# Nanobody substitutions against an aryl-sulfate sulfotransferase

The target is a protein from Alphaproteobacteria annotated as an aryl-sulfate sulfotransferase, and the sequence used may represent just one domain. The binding site is mostly helical, with nonpolar side chains lying among charged ones. The binder is a 115-residue nanobody.

Target sequence: MTLRRHSLTLDGHRTSVAIEDEFWEEIRRIARERGCSVARLVAQVDEARTRDDPPPSLSSALRLFVLAEIKACAAR

Starting nanobody: EVQLVESGGGLVQTGDSLRLSCAASGSDGSIYLTAWFRQAPGKQRELVARVFLGALIYYADFAKVRFTISRDTAKQTVYLQMSSLRPEDTAVYYCAVIVSGDLYWGQGTQVTVSS

Backbone model:
Amino acid sequence: MTLRRHSLTLDGHRTSVAIEDEFWEEIRRIARERGCSVARLVAQVDEARTRDDPPPSLSSALRLFVLAEIKACAAR
Amino acid sequence: EVQLVESGGGLVQTGDSLRLSCAASGSDGSIYLTAWFRQAPGKQRELVARVFLGALIYYADFAKVRFTISRDTAKQTVYLQMSSLRPEDTAVYYCAVIVSGDLYWGQGTQVTVSS
């Protein structure tokens, strides 16, 4: 399990995210299911995280997002 | 201990609107996901909508047009505004939250839509 850097363009700017492959693959799956690009999904999470004070890092927000999606999908 | 109380259910006619409320109390941690589910008699519980960090919203396909999830942070309350109700929306509606990695459920509120 290795942190990997993923380069993205968010709102016209190059950004990179360091996240484990297992989480990145889930982000790709969720984006596909929602019919949007990975960059678009990451931008939405990036915007949502700024509501906290202090905001979590983008990598932390993405991991929490993946966790929340999995738990909500498994809920019965 | 987190406690969730749903309210706002009732008996309505086809085409009516209802607003469901979910009040959360007893949380010592941040709520990072809030969701509405529903369960019709004899069917499995299904997602209606969820919101991540108070901002990133996802709706089930059947809910996209007619239902709106929203939050009042001052009251620690999440709402489900339901419009153009149909008999097939008849179900018990449940609120759920994730706090500190654990999923918590309310007891549900009944919505019945007559034709």

Residues are numbered sequentially along each chain, not by an antibody scheme. All structures and outcomes here come from computation, and none from experiment. Each trial alters the baseline, meaning the best design so far, and is compared with it.

## Trial 1: Leu53→Gly

Leu53→Gly is predicted to make the nanobody bind much worse. In the baseline, this CDR2 leucine rests against target Ala48 and Arg49. The variant yields no reliable pose, so its contacts are unknown. Glycine removes the side chain and loosens the backbone, and either effect could be responsible.

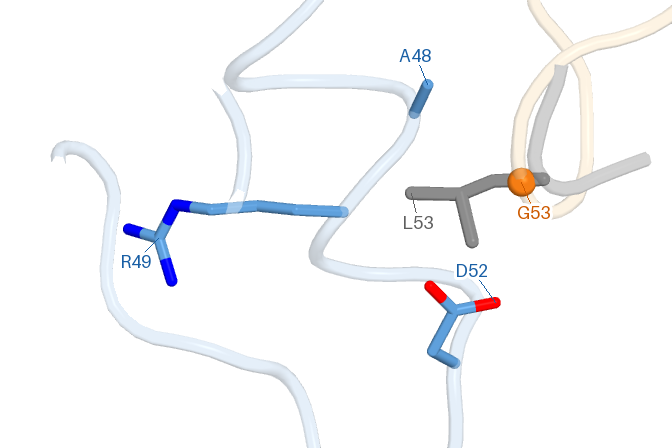
Leu53→Gly near target Ala48, Arg49 and Asp52, with the old side chain gray, the new one orange and target residues blue. Each close-up shows one of several predicted models, with close polar atoms joined by dashes; the text follows the consensus of the predictions, so the two can differ.

## Trial 2: Tyr58→Pro

Tyr58→Pro underperforms the baseline in the prediction. The CDR2 tyrosine lies against target Arg34, a common pairing of an aromatic ring with an arginine. The proline variant cannot be placed with confidence. Proline lacks both the flat ring and a backbone NH, so it may disturb the local fold as well as the contact.

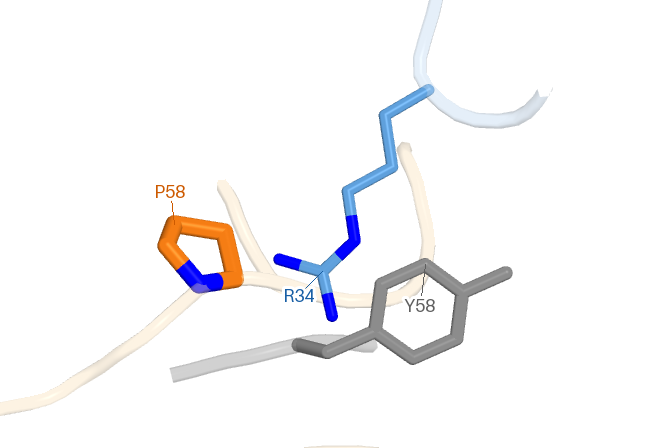
Tyr58→Pro beside target Arg34.

## Trial 3: Phe52→Met and Leu56→Arg

The binder bearing Phe52→Met and Leu56→Arg is expected to engage the target far less tightly than the baseline. Both CDR2 residues cover largely nonpolar surface: Phe52 meets target Leu64, Phe65 and Ala68, while Leu56 meets target Gln44, Val45 and Phe65. No dependable pose emerges. Losing a ring and introducing a charge could each be costly here, but this trial cannot separate them.

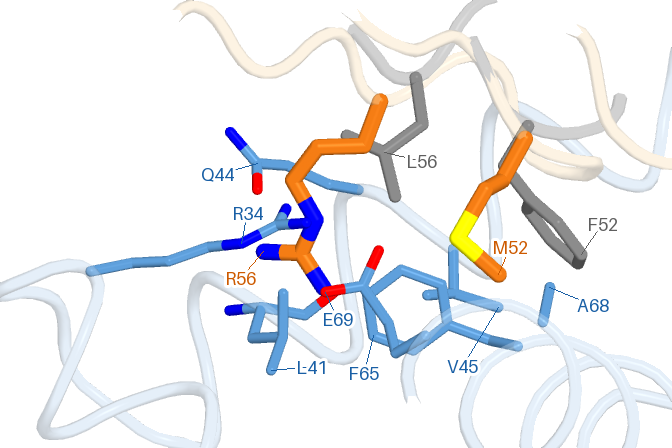
Phe52→Met and Leu56→Arg laid onto the earlier design's pose, with target residues including Gln44, Val45, Phe65 and Ala68.

## Trial 4: Leu33→Trp

Leu33→Trp improves predicted binding and enters the baseline. The CDR1 leucine touches target Ala68, whereas tryptophan extends across both Ala68 and Ala72. These alanines lie one helical turn apart, and their small side chains plausibly leave room for a broad ring.

Elsewhere, binder Arg50 settles against target Glu69. The gain comes even though binder Phe37, Arg45 and Phe52 lose their packing against target Ala75, Arg76 and Ala68, respectively.

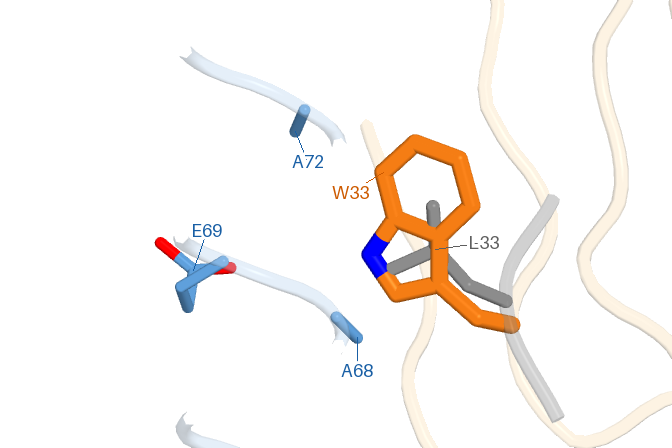
Leu33→Trp with target Ala68, Glu69 and Ala72.

## Trial 5: Phe52→Leu and Leu103→Tyr

The pair Phe52→Leu and Leu103→Tyr falls far below the baseline in the prediction. Phe52 sits against target Leu64 and Phe65, while Leu103, in CDR3, only grazes target Lys71 and Ala75. The variant has no trustworthy pose. The closer involvement of Phe52 makes its loss the likelier cause, although the tyrosine may contribute.

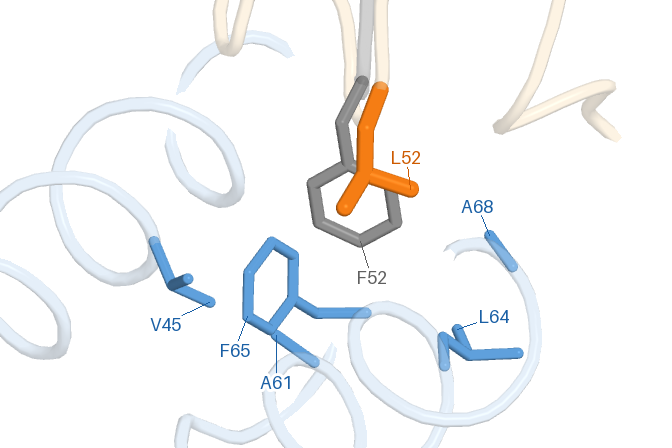
Phe52→Leu among target Val45, Ala61, Leu64, Phe65 and Ala68.

## Trial 6: Tyr32→Leu

With Tyr32→Leu, the binder is predicted to hold the target less tightly. The CDR1 tyrosine contacts target Leu64. Leucine keeps that contact and adds target Ala68, which binder Phe52 also regains. These contacts do not explain the decline, so touching more residues is not by itself a sign of a better fit.

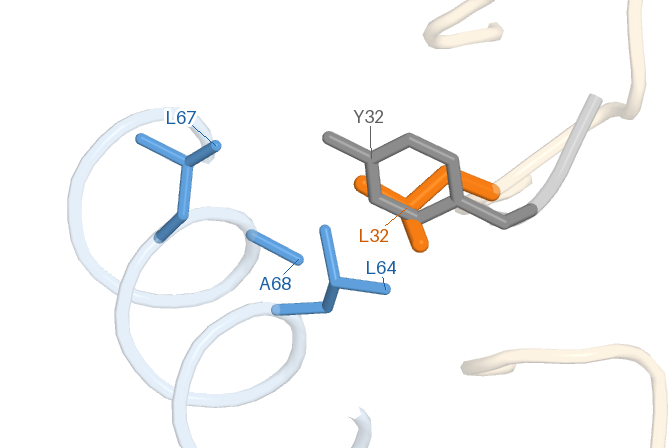
Tyr32→Leu with target Leu64, Leu67 and Ala68.

## Trial 7: Gly101→Leu

Gly101→Leu strengthens predicted binding and is carried forward alongside Trp33. Before and after the substitution, this CDR3 position makes a backbone hydrogen bond to target Lys71. No new contact accounts for the gain. One possibility is that replacing glycine restricts the loop and helps hold its backbone in place.

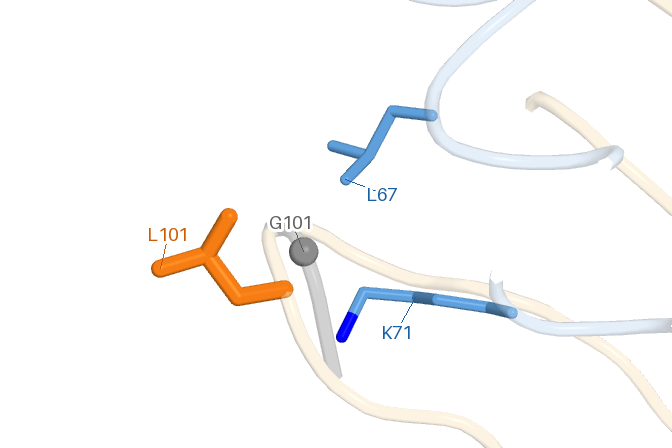
Gly101→Leu near target Leu67 and Lys71.

## Trial 8: Phe52→Trp

Phe52→Trp is computed to underperform the baseline by a wide margin. In this baseline, the phenylalanine nestles against target Ala61, Leu64 and Phe65. Tryptophan retains these and also reaches target Val45 and Ala48. Binder Leu101 picks up target Leu67, but binder Tyr32 loses Leu64. The larger ring may be a poor fit that unsettles its neighbors, despite its wider reach.

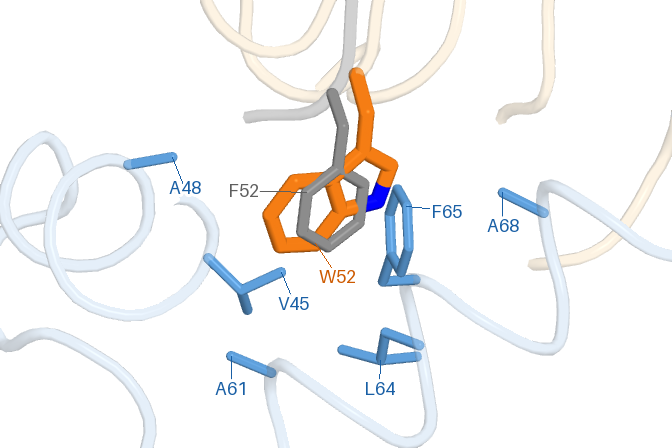
Phe52→Trp among target Val45, Ala48, Ala61, Leu64, Phe65 and Ala68.

## Trial 9: Phe52→His

The binder bearing Phe52→His is expected to engage the target much more weakly than the baseline. Its pose is too uncertain to show what becomes of the contacts with target Ala61, Leu64 and Phe65. Histidine is smaller and more polar than phenylalanine, and its ring nitrogens may find no partners on this nonpolar patch. Aromatic character alone appears insufficient.

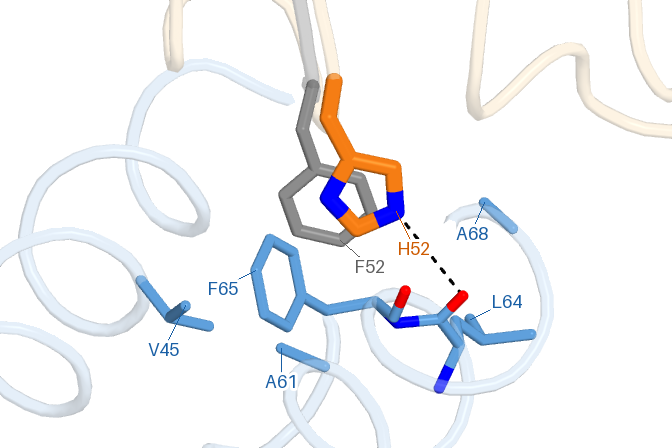
Phe52→His among target Val45, Ala61, Leu64, Phe65 and Ala68.

## Trial 10: Ala55→Thr and Tyr58→His

Together, Ala55→Thr and Tyr58→His make predicted binding much better, and both join the baseline. In CDR2, Ala55 touches target Ala48 and Arg51, while threonine touches only Arg51. Histidine takes over the tyrosine's contact with target Arg34. In the framework, binder Phe37 now meets target Ala72, and binder Arg45 returns to target Arg76.

Both new side chains are compact and polar, which may suit their arginine neighbors. The local contacts do not explain so large a gain, however, and neither substitution can be credited alone.

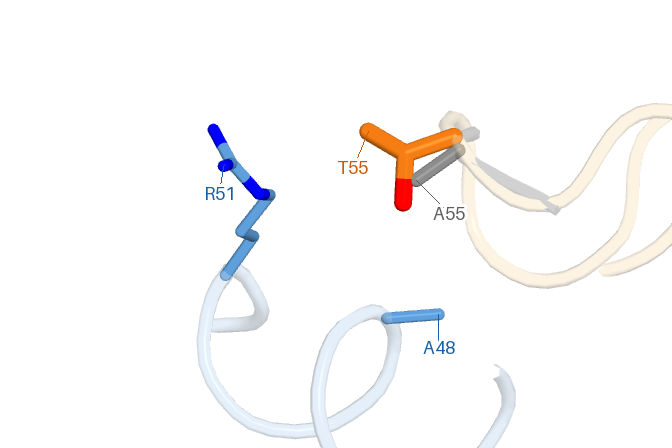
Ala55→Thr beside target Ala48 and Arg51.

## Trial 11: Leu56→Ala

Leu56→Ala trails the baseline in the prediction. Leucine spans target Gln44 and Val45, but alanine reaches only Gln44. The shorter side chain probably covers this nonpolar surface less well.

The effects spread across the interface. Binder Phe52 picks up Val45, and target Glu69 gains a hydrogen bond from binder Trp33 and packing from binder Arg50. Meanwhile, binder Phe37, Arg45 and Ile98 lose their packing against target Ala72, Arg76 and Lys71, respectively.

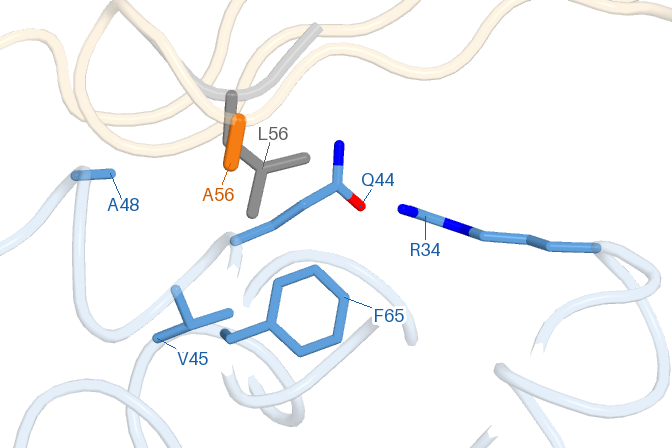
Leu56→Ala with target residues including Gln44, Val45 and Phe65.

## Trial 12: Leu53→Lys

With Leu53→Lys, the binder is modelled as engaging the target less tightly. Lysine preserves the contacts with target Ala48 and Arg49 and adds a salt bridge to target Asp52, while binder Arg45 slips away from target Arg76. The salt bridge may not repay the cost of placing a positive charge beside Arg49. Taken with the glycine result, this suggests a preference for nonpolar bulk at position 53.

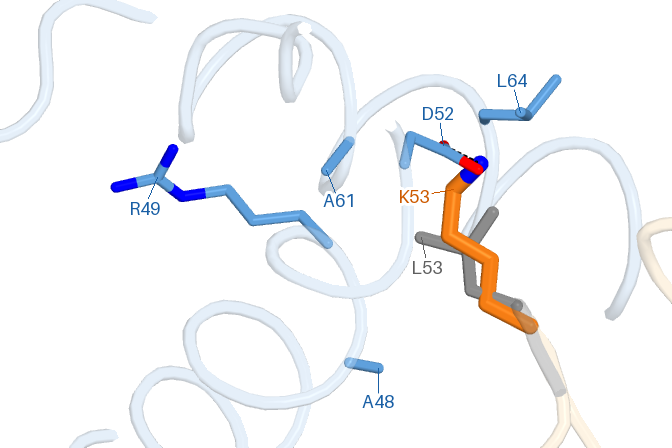
Leu53→Lys with target residues including Ala48, Arg49 and Asp52.

## Trial 13: Leu101→His

Leu101→His makes little difference to predicted binding, so leucine stays. The backbone hydrogen bond to target Lys71 persists, and binder Leu103 now leans on that lysine. Two quite different side chains thus perform alike, consistent with the idea that this position works mainly through its backbone.

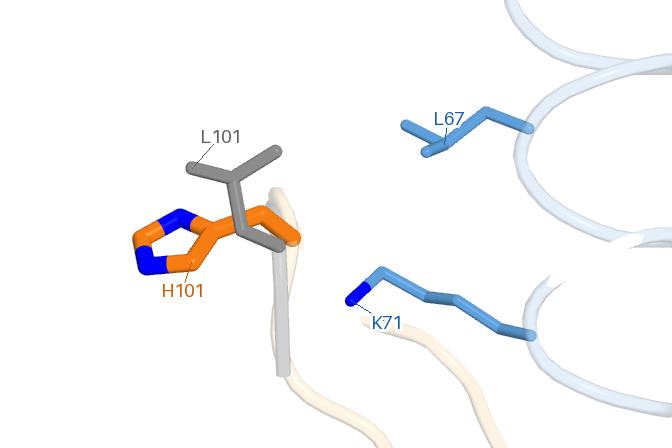
Leu101→His near target Leu67 and Lys71.

## Trial 14: Phe52→Met

Phe52→Met, now on its own, falls well short of the baseline in the prediction. The phenylalanine lies against target Leu64 and Phe65, and no convincing pose is found without it. Methionine is nonpolar but flexible, and probably cannot reproduce a rigid, flat surface. This substitution could have been enough to cause the decline in trial 3, leaving the effect of Arg56 unknown.

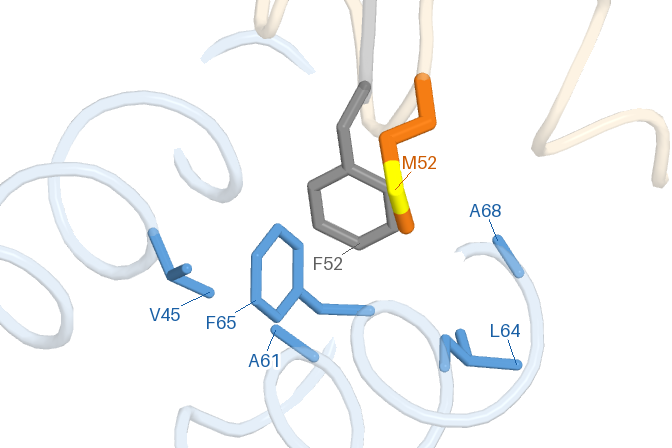
Phe52→Met among target Val45, Ala61, Leu64, Phe65 and Ala68.

## Trial 15: Arg50→Asn

The binder bearing Arg50→Asn is expected to engage the target about as tightly as the baseline, which keeps its arginine. This CDR2 residue forms a salt bridge with target Glu69 but also lies near the like charge of target Arg34. Asparagine only brushes either one. Giving up an attraction and a repulsion together may roughly cancel out.

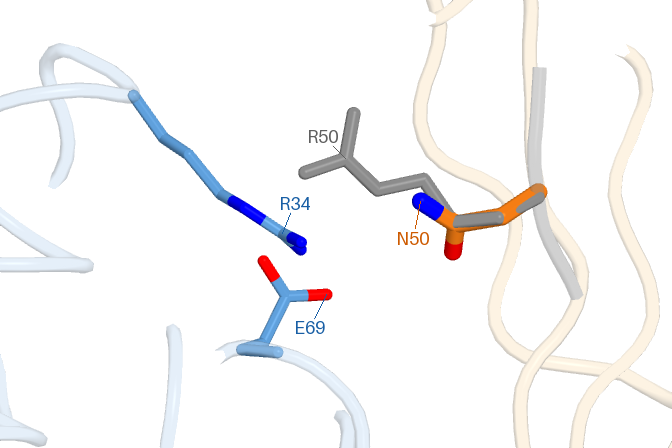
Arg50→Asn with target Arg34 and Glu69.

## Trial 16: Phe52→Ile

Phe52→Ile makes predicted binding much worse. The variant has no credible pose to compare with the phenylalanine's fit against target Leu64 and Phe65. Isoleucine is strongly nonpolar but shorter, and it branches close to the backbone. As with the other replacements here, the result suggests that shape matters along with hydrophobicity.

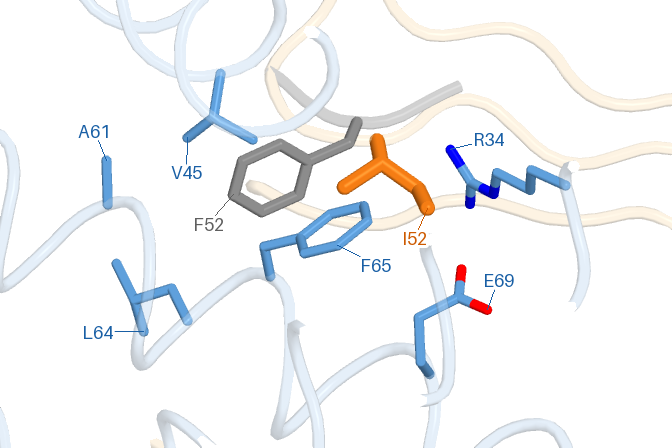
Phe52→Ile with target residues including Val45, Ala61, Leu64 and Phe65.

## The resulting design

The best design is the one from trial 10, carrying Leu33→Trp, Ala55→Thr, Tyr58→His and Gly101→Leu. It is predicted to bind far better than the starting nanobody, and its interface is modelled with confidence.

Final nanobody: EVQLVESGGGLVQTGDSLRLSCAASGSDGSIYWTAWFRQAPGKQRELVARVFLGTLIHYADFAKVRFTISRDTAKQTVYLQMSSLRPEDTAVYYCAVIVSLDLYWGQGTQVTVSS

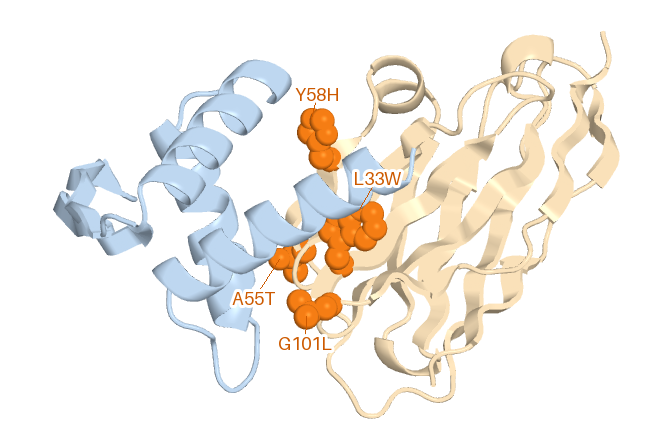
The whole final complex, with the target pale blue, the binder pale orange and side chains that differ from the start shown as orange spheres.

## What this target wants from a binder

The predictions favor a closely fitted nonpolar center. Binder Phe52, against target Leu64 and Phe65, is the most demanding position tested, since every variant that replaces it fares far worse. Around it, they favor Tyr32 against target Leu64, the broad ring of Trp33 over Ala68 and Ala72, Leu53 against Ala48 and Arg49, and Leu56 against Gln44 and Val45.

Beside target Arg51 and Arg34, the favored pair is binder Thr55 and His58, tested only together. At binder position 101, leucine improves on glycine and histidine does about as well, all with the backbone hydrogen bond to target Lys71 intact. Position 50 accepts either arginine or asparagine. Binder Ile98 and framework residues Phe37, Gln44, Arg45 and Trp105 complete the interface but remain untested.

The predictions argue against replacing Phe52, trimming the leucines at 53 and 56, or placing leucine at 32, lysine at 53 or proline at 58. They favor side chains that match the shape and polarity of the surface over those that merely add a contact or a salt bridge.